Shaping a nanobody against an archaeal winged helix protein

How does a binder grip a surface crowded with charges? The target is an ArnR1-like winged helix-turn-helix domain-containing protein from Archaea, and its largely helical site mixes acidic, basic and neutral polar side chains with a few hydrophobic ones. Covering a hydrophobic group is usually favorable, but a polar group that loses its water needs a new partner.

The target sequence is: MAKKRERLEVIFDILSAIRDEHNNIRPTRLLYRSNLSPQMFKEYTQELVEKGFVEKKELTDGNKSFTLTKKGFEFLEKYQVIIGFIHDFGL

The binder, a nanobody, starts as: QVQLQESGGGLVQAGGSLRLSCAASGRVSRIYNSGWYRQAPGKEREFVATISIFGSTNYADSVKGRFTISRDNAKNTVYLQMNSLKPEDTAVYYCAASDFLSGRGGLRKPYLYDYWGQGTQVTVSS

The two are predicted to dock like this:
């Protein structure tokens, strides 16, 4: 595998970062956790919102946050089953 | 259900070394991450180190370069090698395990771990 992350690995990193911060994370913190350029981060998060993995919500102070949908949690569960399967076979 | 049992704690002089072990039993195939946490009297439980099933490791800044987490899959055992111990390292050390696969930075927050050992005391005398 090349040194850079594959697309699904990037998606996993984004979704797991949201999960790991009480399913509520500010955009600047998620950008940092994603290790993406601002442009790539914008593209990935826009797609994840459009496809229903993530929601943006406005907090009472006017700031925005990201949360996972049910579909987002399901992705994390299925991804780790697949990764565990691959690991069990030594691949 | 997963059960965790720590061992290897004790009294050691500053500058010394200890090796902690955490043996897992039960449904061990459900474990995707293991970690070590510690708690000194009057303080909150704090992250020390974590290791994924793939061997990816992460450390608290306070222990980097001195502590090494490792894993023996055949024995279902996780180790914490603690070198250059300081009085500040005195705490009860807890082993933890999670069925979450870690993302970047490791699985650091205690609430992400469902299984905990009973702890082992490490005391570093000056």
């Amino acid at each position: 595998m090349a040194k850079k992350r594959e697309r699904l690995e990037v998606i996993f990193d984004i979704l797991s970062a949201i999960r790991d911060e009480h399913n509520n994370i500010r955009p600047t913190r998620l950008l940092y956790r994603s290790n993406l350029s601002p442009q790539m981060f914008k593209e990935y998060t826009q797609e994840l919102v459009e496809k229903g993995f993530v929601e943006k919500k406005e907090l009472t102070d006017g700031n925005k946050s990201f949360t996972l949908t049910k579909k987002g949690f399901e992705f994390l569960e299925k991804y780790q089953v697949i990764i565990g399967f691959i690991h069990d076979f030594g691949l | 259900q997963v059960q965790l049992q720590e061992s290897g704690g004790g009294l050691v002089q500053a500058g010394g070394s200890l090796r902690l072990s955490c043996a897992a039993s039960g449904r061990v195939s459900r474990i995707y991450n293991s970690g070590w946490y510690r708690q000194a009297p009057g303080k909150e439980r704090e992250f020390v180190a974590t290791i994924s099933i793939f061997g990816s490791t992460n450390y608290a800044d306070s222990v980097k370069g001195r502590f090494t987490i490792s894993r023996d899959n055949a024995k279902n055992t996780v180790y914490l090698q603690m070198n250059s111990l300081k009085p500040e390292d005195t705490a009860v050390y807890y082993c933890a395990a999670s069925d979450f696969l870690s993302g970047r930075g490791g699985l650091r927050k205690p609430y992400l771990y469902d299984y905990w050992g009973q702890g082992t005391q490490v005391t570093v005398s000056s």

All structures and outcomes here are computed by a model that predicts structure, and none has been tested experimentally. Residues are numbered sequentially along each chain, not by an antibody scheme. Each trial mutates the template, meaning the best design so far, and is compared with it.

What happens with threonine in place of Tyr32? In the binder's CDR1 loop, this tyrosine lies against the target's Gln80 and Gly84 and hydrogen bonds to the Gln80 backbone. The mutation is predicted to impair binding, so the tyrosine stays. The variant has no reliably modelled position on the target, perhaps because threonine is too short to cover the helix as the ring does.

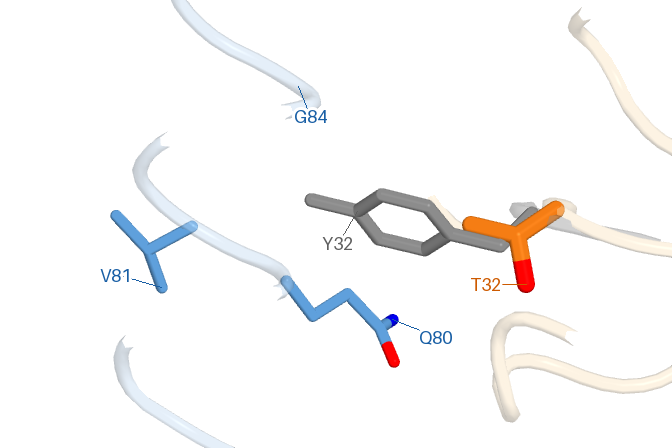
Threonine in place of Tyr32 near target Gln80, Val81 and Gly84, with the old side chain gray, the new one orange and target residues blue. Only one of the repeated predictions is pictured each time, with dashes for its possible hydrogen bonds; the text follows the consensus of the predictions, so the two can differ.

How does arginine fare in place of Phe100, a CDR3 residue resting against the target's Arg19? It ranks higher and enters the template. The arginine still leans on Arg19 despite their like charges. Elsewhere, the binder's Arg104 gains a backbone hydrogen bond to target Asp13 and is no longer near target Arg5, while Tyr32 loses its hydrogen bond and Leu101 its contact with target Tyr79. The benefit may be indirect, since the local contacts do not explain it.

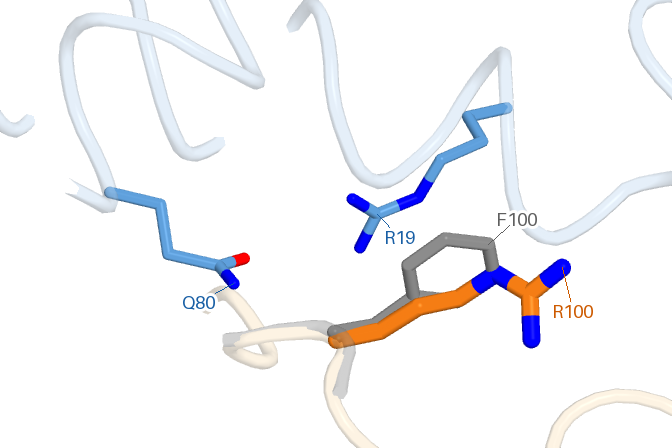
Arginine in place of Phe100, with target Arg19 and Gln80.

What about glycine in place of Tyr111? This CDR3 tyrosine sits against the target's His22, hydrogen bonding to it and to the backbone at Asp20 and His22. The mutation is expected to reduce affinity sharply and is dropped. No dependable complex emerges. Glycine removes the whole side chain and makes the loop more flexible, and either could be responsible.

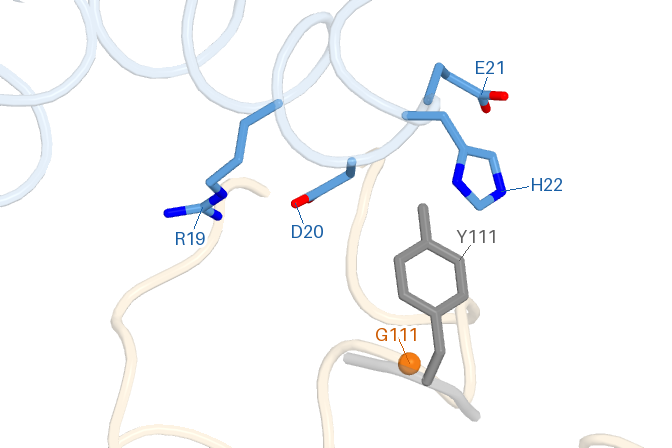
Glycine in place of Tyr111, overlaid on the template's pose, with target Arg19, Asp20, Glu21 and His22.

What follows from threonine in place of Asp99 together with arginine in place of Lys109? Both lie in CDR3, where Asp99 makes a backbone hydrogen bond to the target's Gln80 and Lys109 forms a salt bridge with its Glu21. The pair is predicted to boost binding and is carried forward. Both interactions survive, although Arg109 sits near target Arg29. The Tyr32 hydrogen bond and the Leu101 contact with target Tyr79 return, as does the closeness of Arg104 to target Arg5. The loops may settle better overall, but neither mutation can be credited alone.

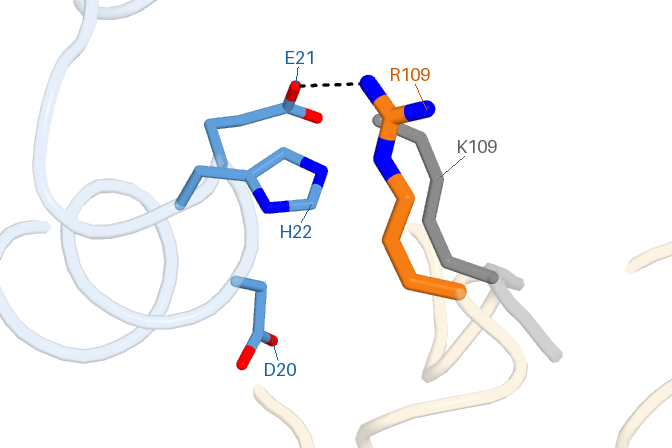
Arginine in place of Lys109, with target Asp20, Glu21 and His22.

How does threonine in place of Tyr32 behave in this template, where the ring again meets target Gln80 and Gly84 and bonds to the Gln80 backbone? It ranks far lower, and the template is unchanged. The model cannot place the variant with confidence. Losses in both backgrounds suggest that the tyrosine supplies something threonine cannot, probably reach and a broad, flat surface.

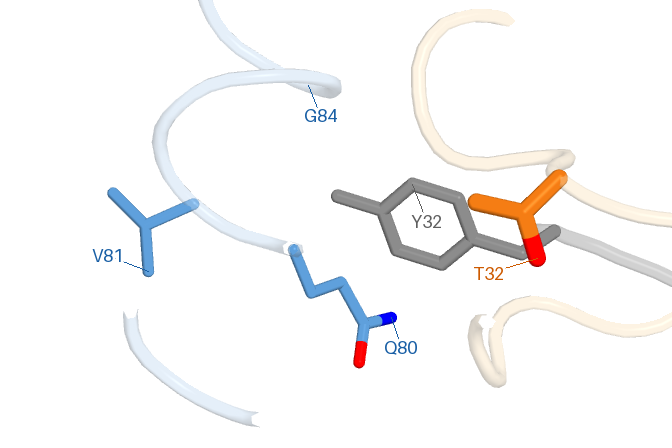
Threonine in place of Tyr32, with target Gln80, Val81 and Gly84.

What if the binder has phenylalanine in place of Tyr32 and arginine in place of Tyr111? The first tyrosine contacts target Gln80 and Gly84, while the second now rests on target His22 and hydrogen bonds to the backbone at Arg19 and His22. Binding is predicted to diminish greatly, so neither mutation is kept. The resulting arrangement is uncertain, and the cause could be the missing hydroxyl at 32, the exchange of a ring for a charge at 111, or both.

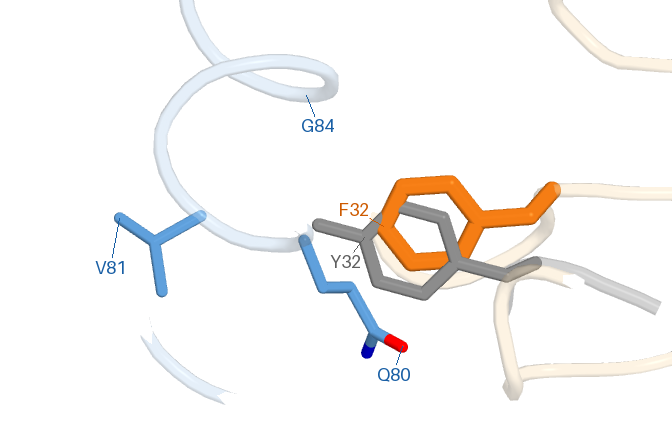
Phenylalanine in place of Tyr32, with target Gln80, Val81 and Gly84.

How does the site receive aspartate in place of Tyr32 and asparagine in place of Phe54? Tyr32 covers the target's Gln80 and Gly84, and Phe54, in CDR2, covers the neighboring Ile83 and His87. This variant ranks far lower and is set aside. It finds no convincing fit, plausibly because small polar side chains cover less of the helix and cost more to take out of water.

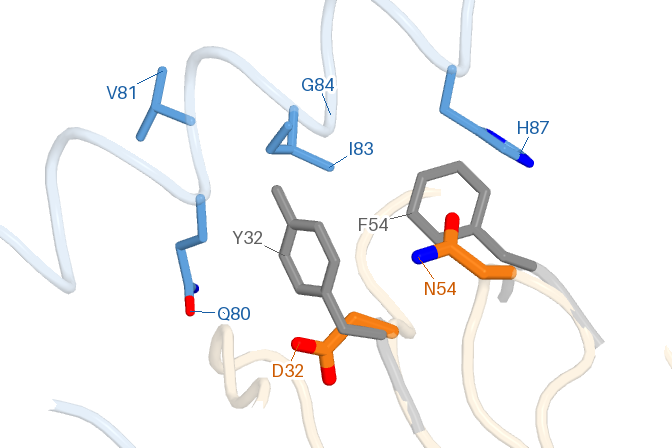
Aspartate in place of Tyr32 and asparagine in place of Phe54, overlaid on the template's pose, with target Gln80, Ile83, Gly84 and His87.

What does one methyl group do, with alanine in place of Gly103? This CDR3 glycine only grazes the target's Phe12, Asp13 and Ser16. The mutation is expected to reduce affinity, and glycine remains. Alanine brushes the same residues plus Asp20 and Arg33, but the binder's adjacent Arg104 loses its backbone hydrogen bond to Asp13. The methyl may nudge the loop without earning a firm contact in return.

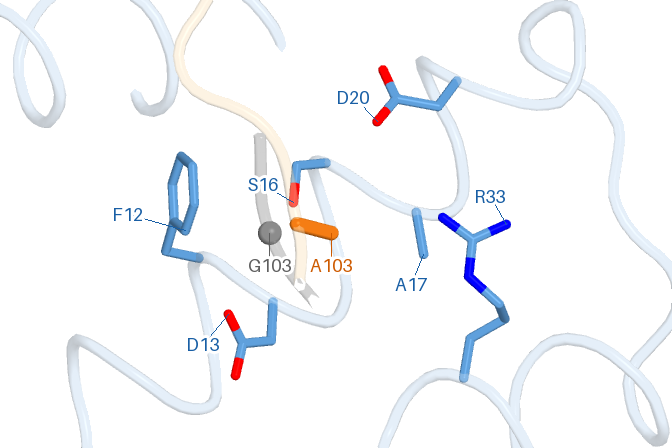
Alanine in place of Gly103, with target Phe12, Asp13, Ser16, Asp20 and Arg33.

What comes of phenylalanine in place of both Arg109 and Tyr111? Arg109 pairs with the target's Glu21 while lying near its Arg29, and Tyr111 touches target His22 and bonds to the backbone at Arg19 and His22. Together they are predicted to improve binding, and both join the template. Each new ring rests against His22, while the salt bridge and the tyrosine's hydrogen bonds are gone. Aromatic packing and relief from the like charge may outweigh those losses, since exposed polar bonds compete with water.

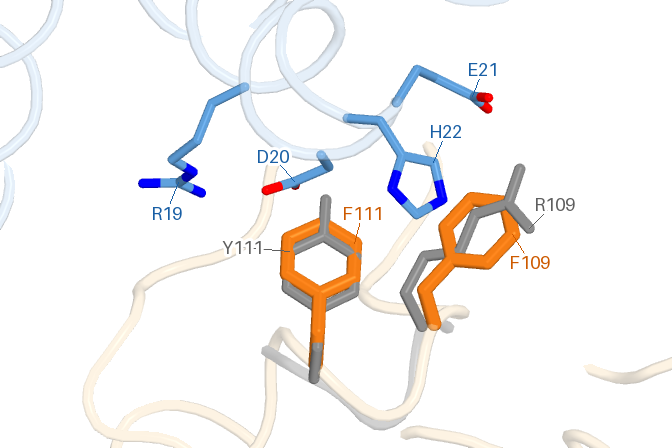
Phenylalanine in place of both Arg109 and Tyr111, with target Arg19, Asp20, Glu21 and His22.

Where does a design stand with serine in place of Ile53 and tyrosine in place of Arg104? Ile53, in CDR2, touches the target's His87, and Arg104 lies along its Asp13 and Asn35, close to Arg5. The design ranks far below the template and is discarded. Its placement is too doubtful to read contacts from. Serine may give up hydrophobic contact, or tyrosine may suit the acidic Asp13 less well than arginine does.

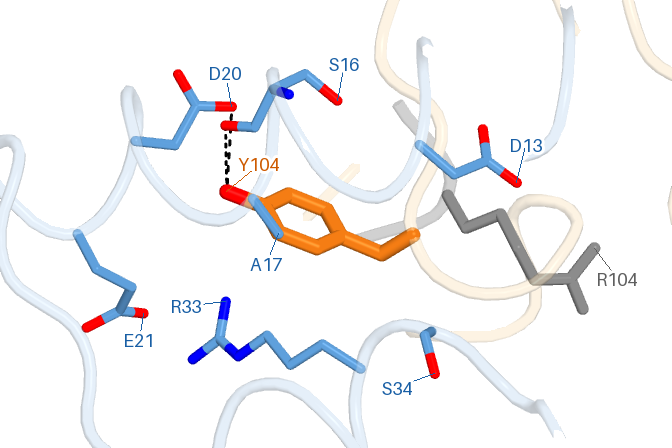
Tyrosine in place of Arg104, with target Asp13, Ser16, Asp20, Arg33 and Ser34.

What is the effect of histidine in place of both Tyr32 and Ser102? The tyrosine sits on target Gln80 and Gly84, whereas the CDR3 serine just skims target Phe12 and Arg19. The combination is predicted to impair binding severely and goes no further. No trustworthy complex results. Histidine may be too short at 32 to reach the target backbone, or too bulky at 102.

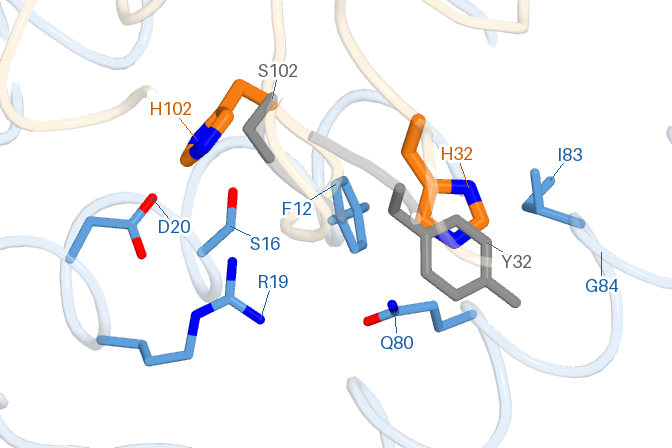
Histidine in place of both Tyr32 and Ser102, with target Phe12, Arg19, Gln80 and Gly84.

How does leucine do in place of Phe54, whose ring meets the target's Ile83 and His87? This mutation is expected to enhance affinity, and the template takes it up. Leucine keeps only the Ile83 contact, while the binder's framework residue Asn73 gains a hydrogen bond to His87 and its Leu101 loses touch with target Tyr79. A smaller hydrophobic side chain may satisfy Ile83 while freeing His87 for a polar partner.

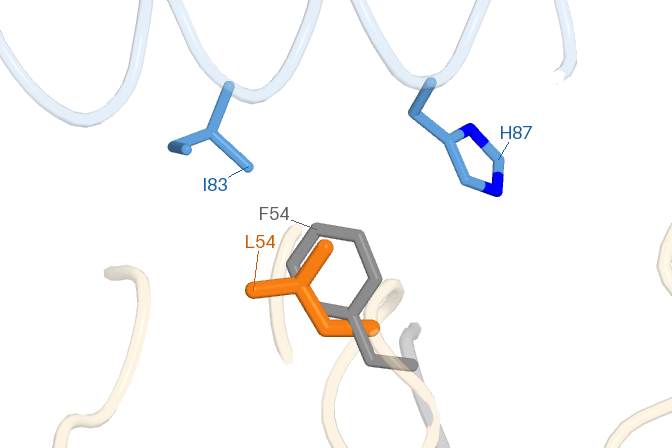
Leucine in place of Phe54, with target Ile83 and His87.

What about serine in place of Arg100 along with isoleucine in place of Phe111? The old side chains lean on the target's Arg19 and His22, respectively. A steep fall in affinity is predicted, so both old residues stay. The model gives no clear docking arrangement. Serine may be too short to lie along Arg19, and branched isoleucine may match histidine less well than a flat ring, but the effects cannot be separated.

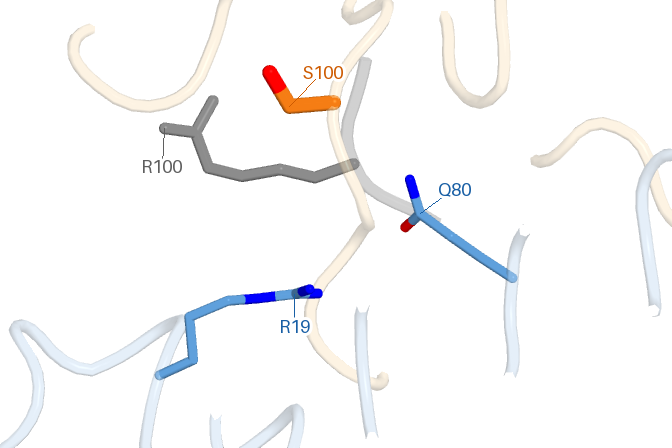
Serine in place of Arg100, overlaid on the template's pose, with target Arg19 and Gln80.

What changes with phenylalanine in place of Leu101? This CDR3 leucine nestles among the target's Phe12, Gln80 and Ile83, with backbone hydrogen bonds to Arg19 and Gln80. The variant ranks much lower, and leucine is retained. Phenylalanine keeps all those partners, and the binder's Ser102 even gains a hydrogen bond to target Asp20. The contacts do not explain the result, though crowding by the larger ring is possible.

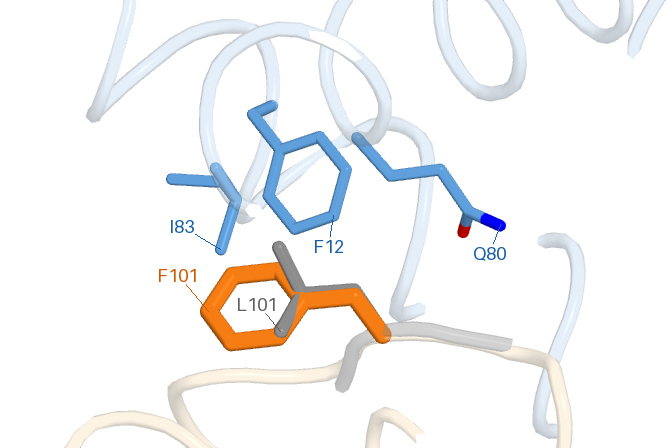
Phenylalanine in place of Leu101, with target Phe12, Gln80 and Ile83.

How does CDR3 respond to valine in place of Gly103 and tyrosine in place of Leu107? In this template Gly103 makes a backbone hydrogen bond to target Ser16, and Leu107 lightly brushes target Arg19 and Asp20. The pair is predicted to diminish binding markedly and is left behind. The binder shifts, with Val103 against target Phe12 and Tyr107 finding no lasting partner. Its Arg30 loses contact with target Gly84 and a salt bridge to Asp88, and its Asn73 lets go of His87. Given the alanine result, bulk at 103 is a plausible cause, although the tyrosine may contribute.

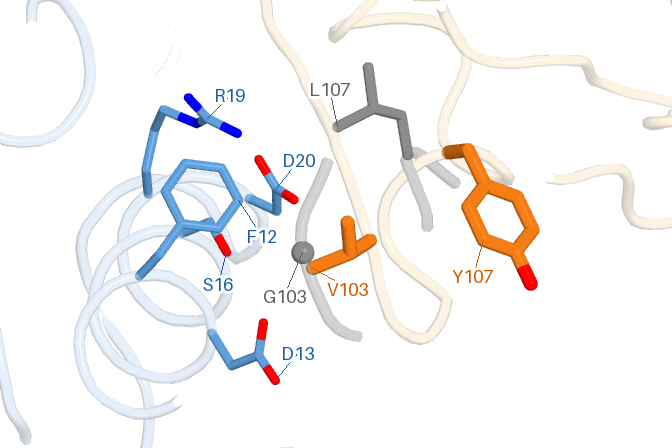
Valine in place of Gly103 and tyrosine in place of Leu107, with target Phe12, Ser16, Arg19 and Asp20.

What results from leucine in place of Tyr32 and glutamine in place of Gly105? Tyr32 lies against target Gln80 and bonds to its backbone, while Gly105, in CDR3, scarcely reaches target Arg33. The mutations are expected to reduce affinity greatly, and the template stands. How the variant would sit is unclear. Leucine lacks both ring and hydroxyl, and glutamine may restrict a bend that glycine allows.

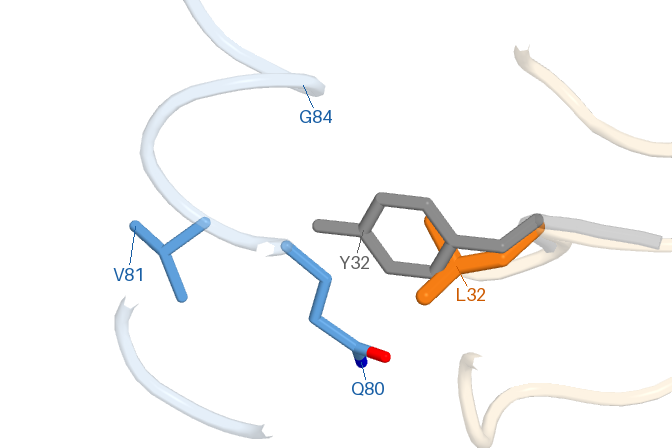
Leucine in place of Tyr32, overlaid on the template's pose, with target Gln80, Val81 and Gly84.

The best design overall carries Leu54, Thr99, Arg100, Phe109 and Phe111. It ranks far higher than the start, and its interface is predicted with moderate confidence.

Its sequence is: QVQLQESGGGLVQAGGSLRLSCAASGRVSRIYNSGWYRQAPGKEREFVATISILGSTNYADSVKGRFTISRDNAKNTVYLQMNSLKPEDTAVYYCAASTRLSGRGGLRFPFLYDYWGQGTQVTVSS

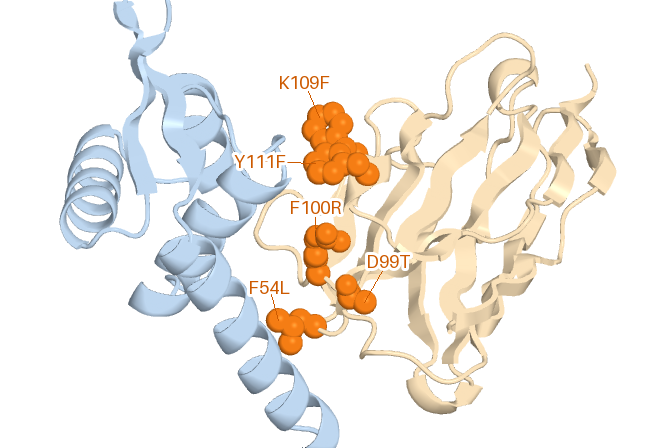
The whole final complex, with the target pale blue, the binder pale orange and side chains that differ from the start as orange spheres.

What, then, does this target want? Along its helix from Gln80 to Asp88, the predictions favor a binder with tyrosine at 32 against Gln80, leucine over phenylalanine at 54 against Ile83, and leucine over phenylalanine at 101 between Phe12 and Ile83. The best design also sets Ile53 and Asn73 against target His87 and pairs Arg30 with target Asp88, though none of these is tested alone.

Elsewhere in CDR3, the predictions favor arginine at 100 beside target Arg19, glycine at 103 by Ser16, and aromatic rings at 109 and 111 around His22. The binder's Thr99 holds target Gln80 through its backbone, while Arg104 and Leu112 meet target Asp13 and Asp20, respectively. The predictions argue against shrinking Tyr32, removing the ring at 111, or adding bulk at 101 or 103. Even on this charged surface, they appear to reward side chains of the right size and shape more than simple matching of charges.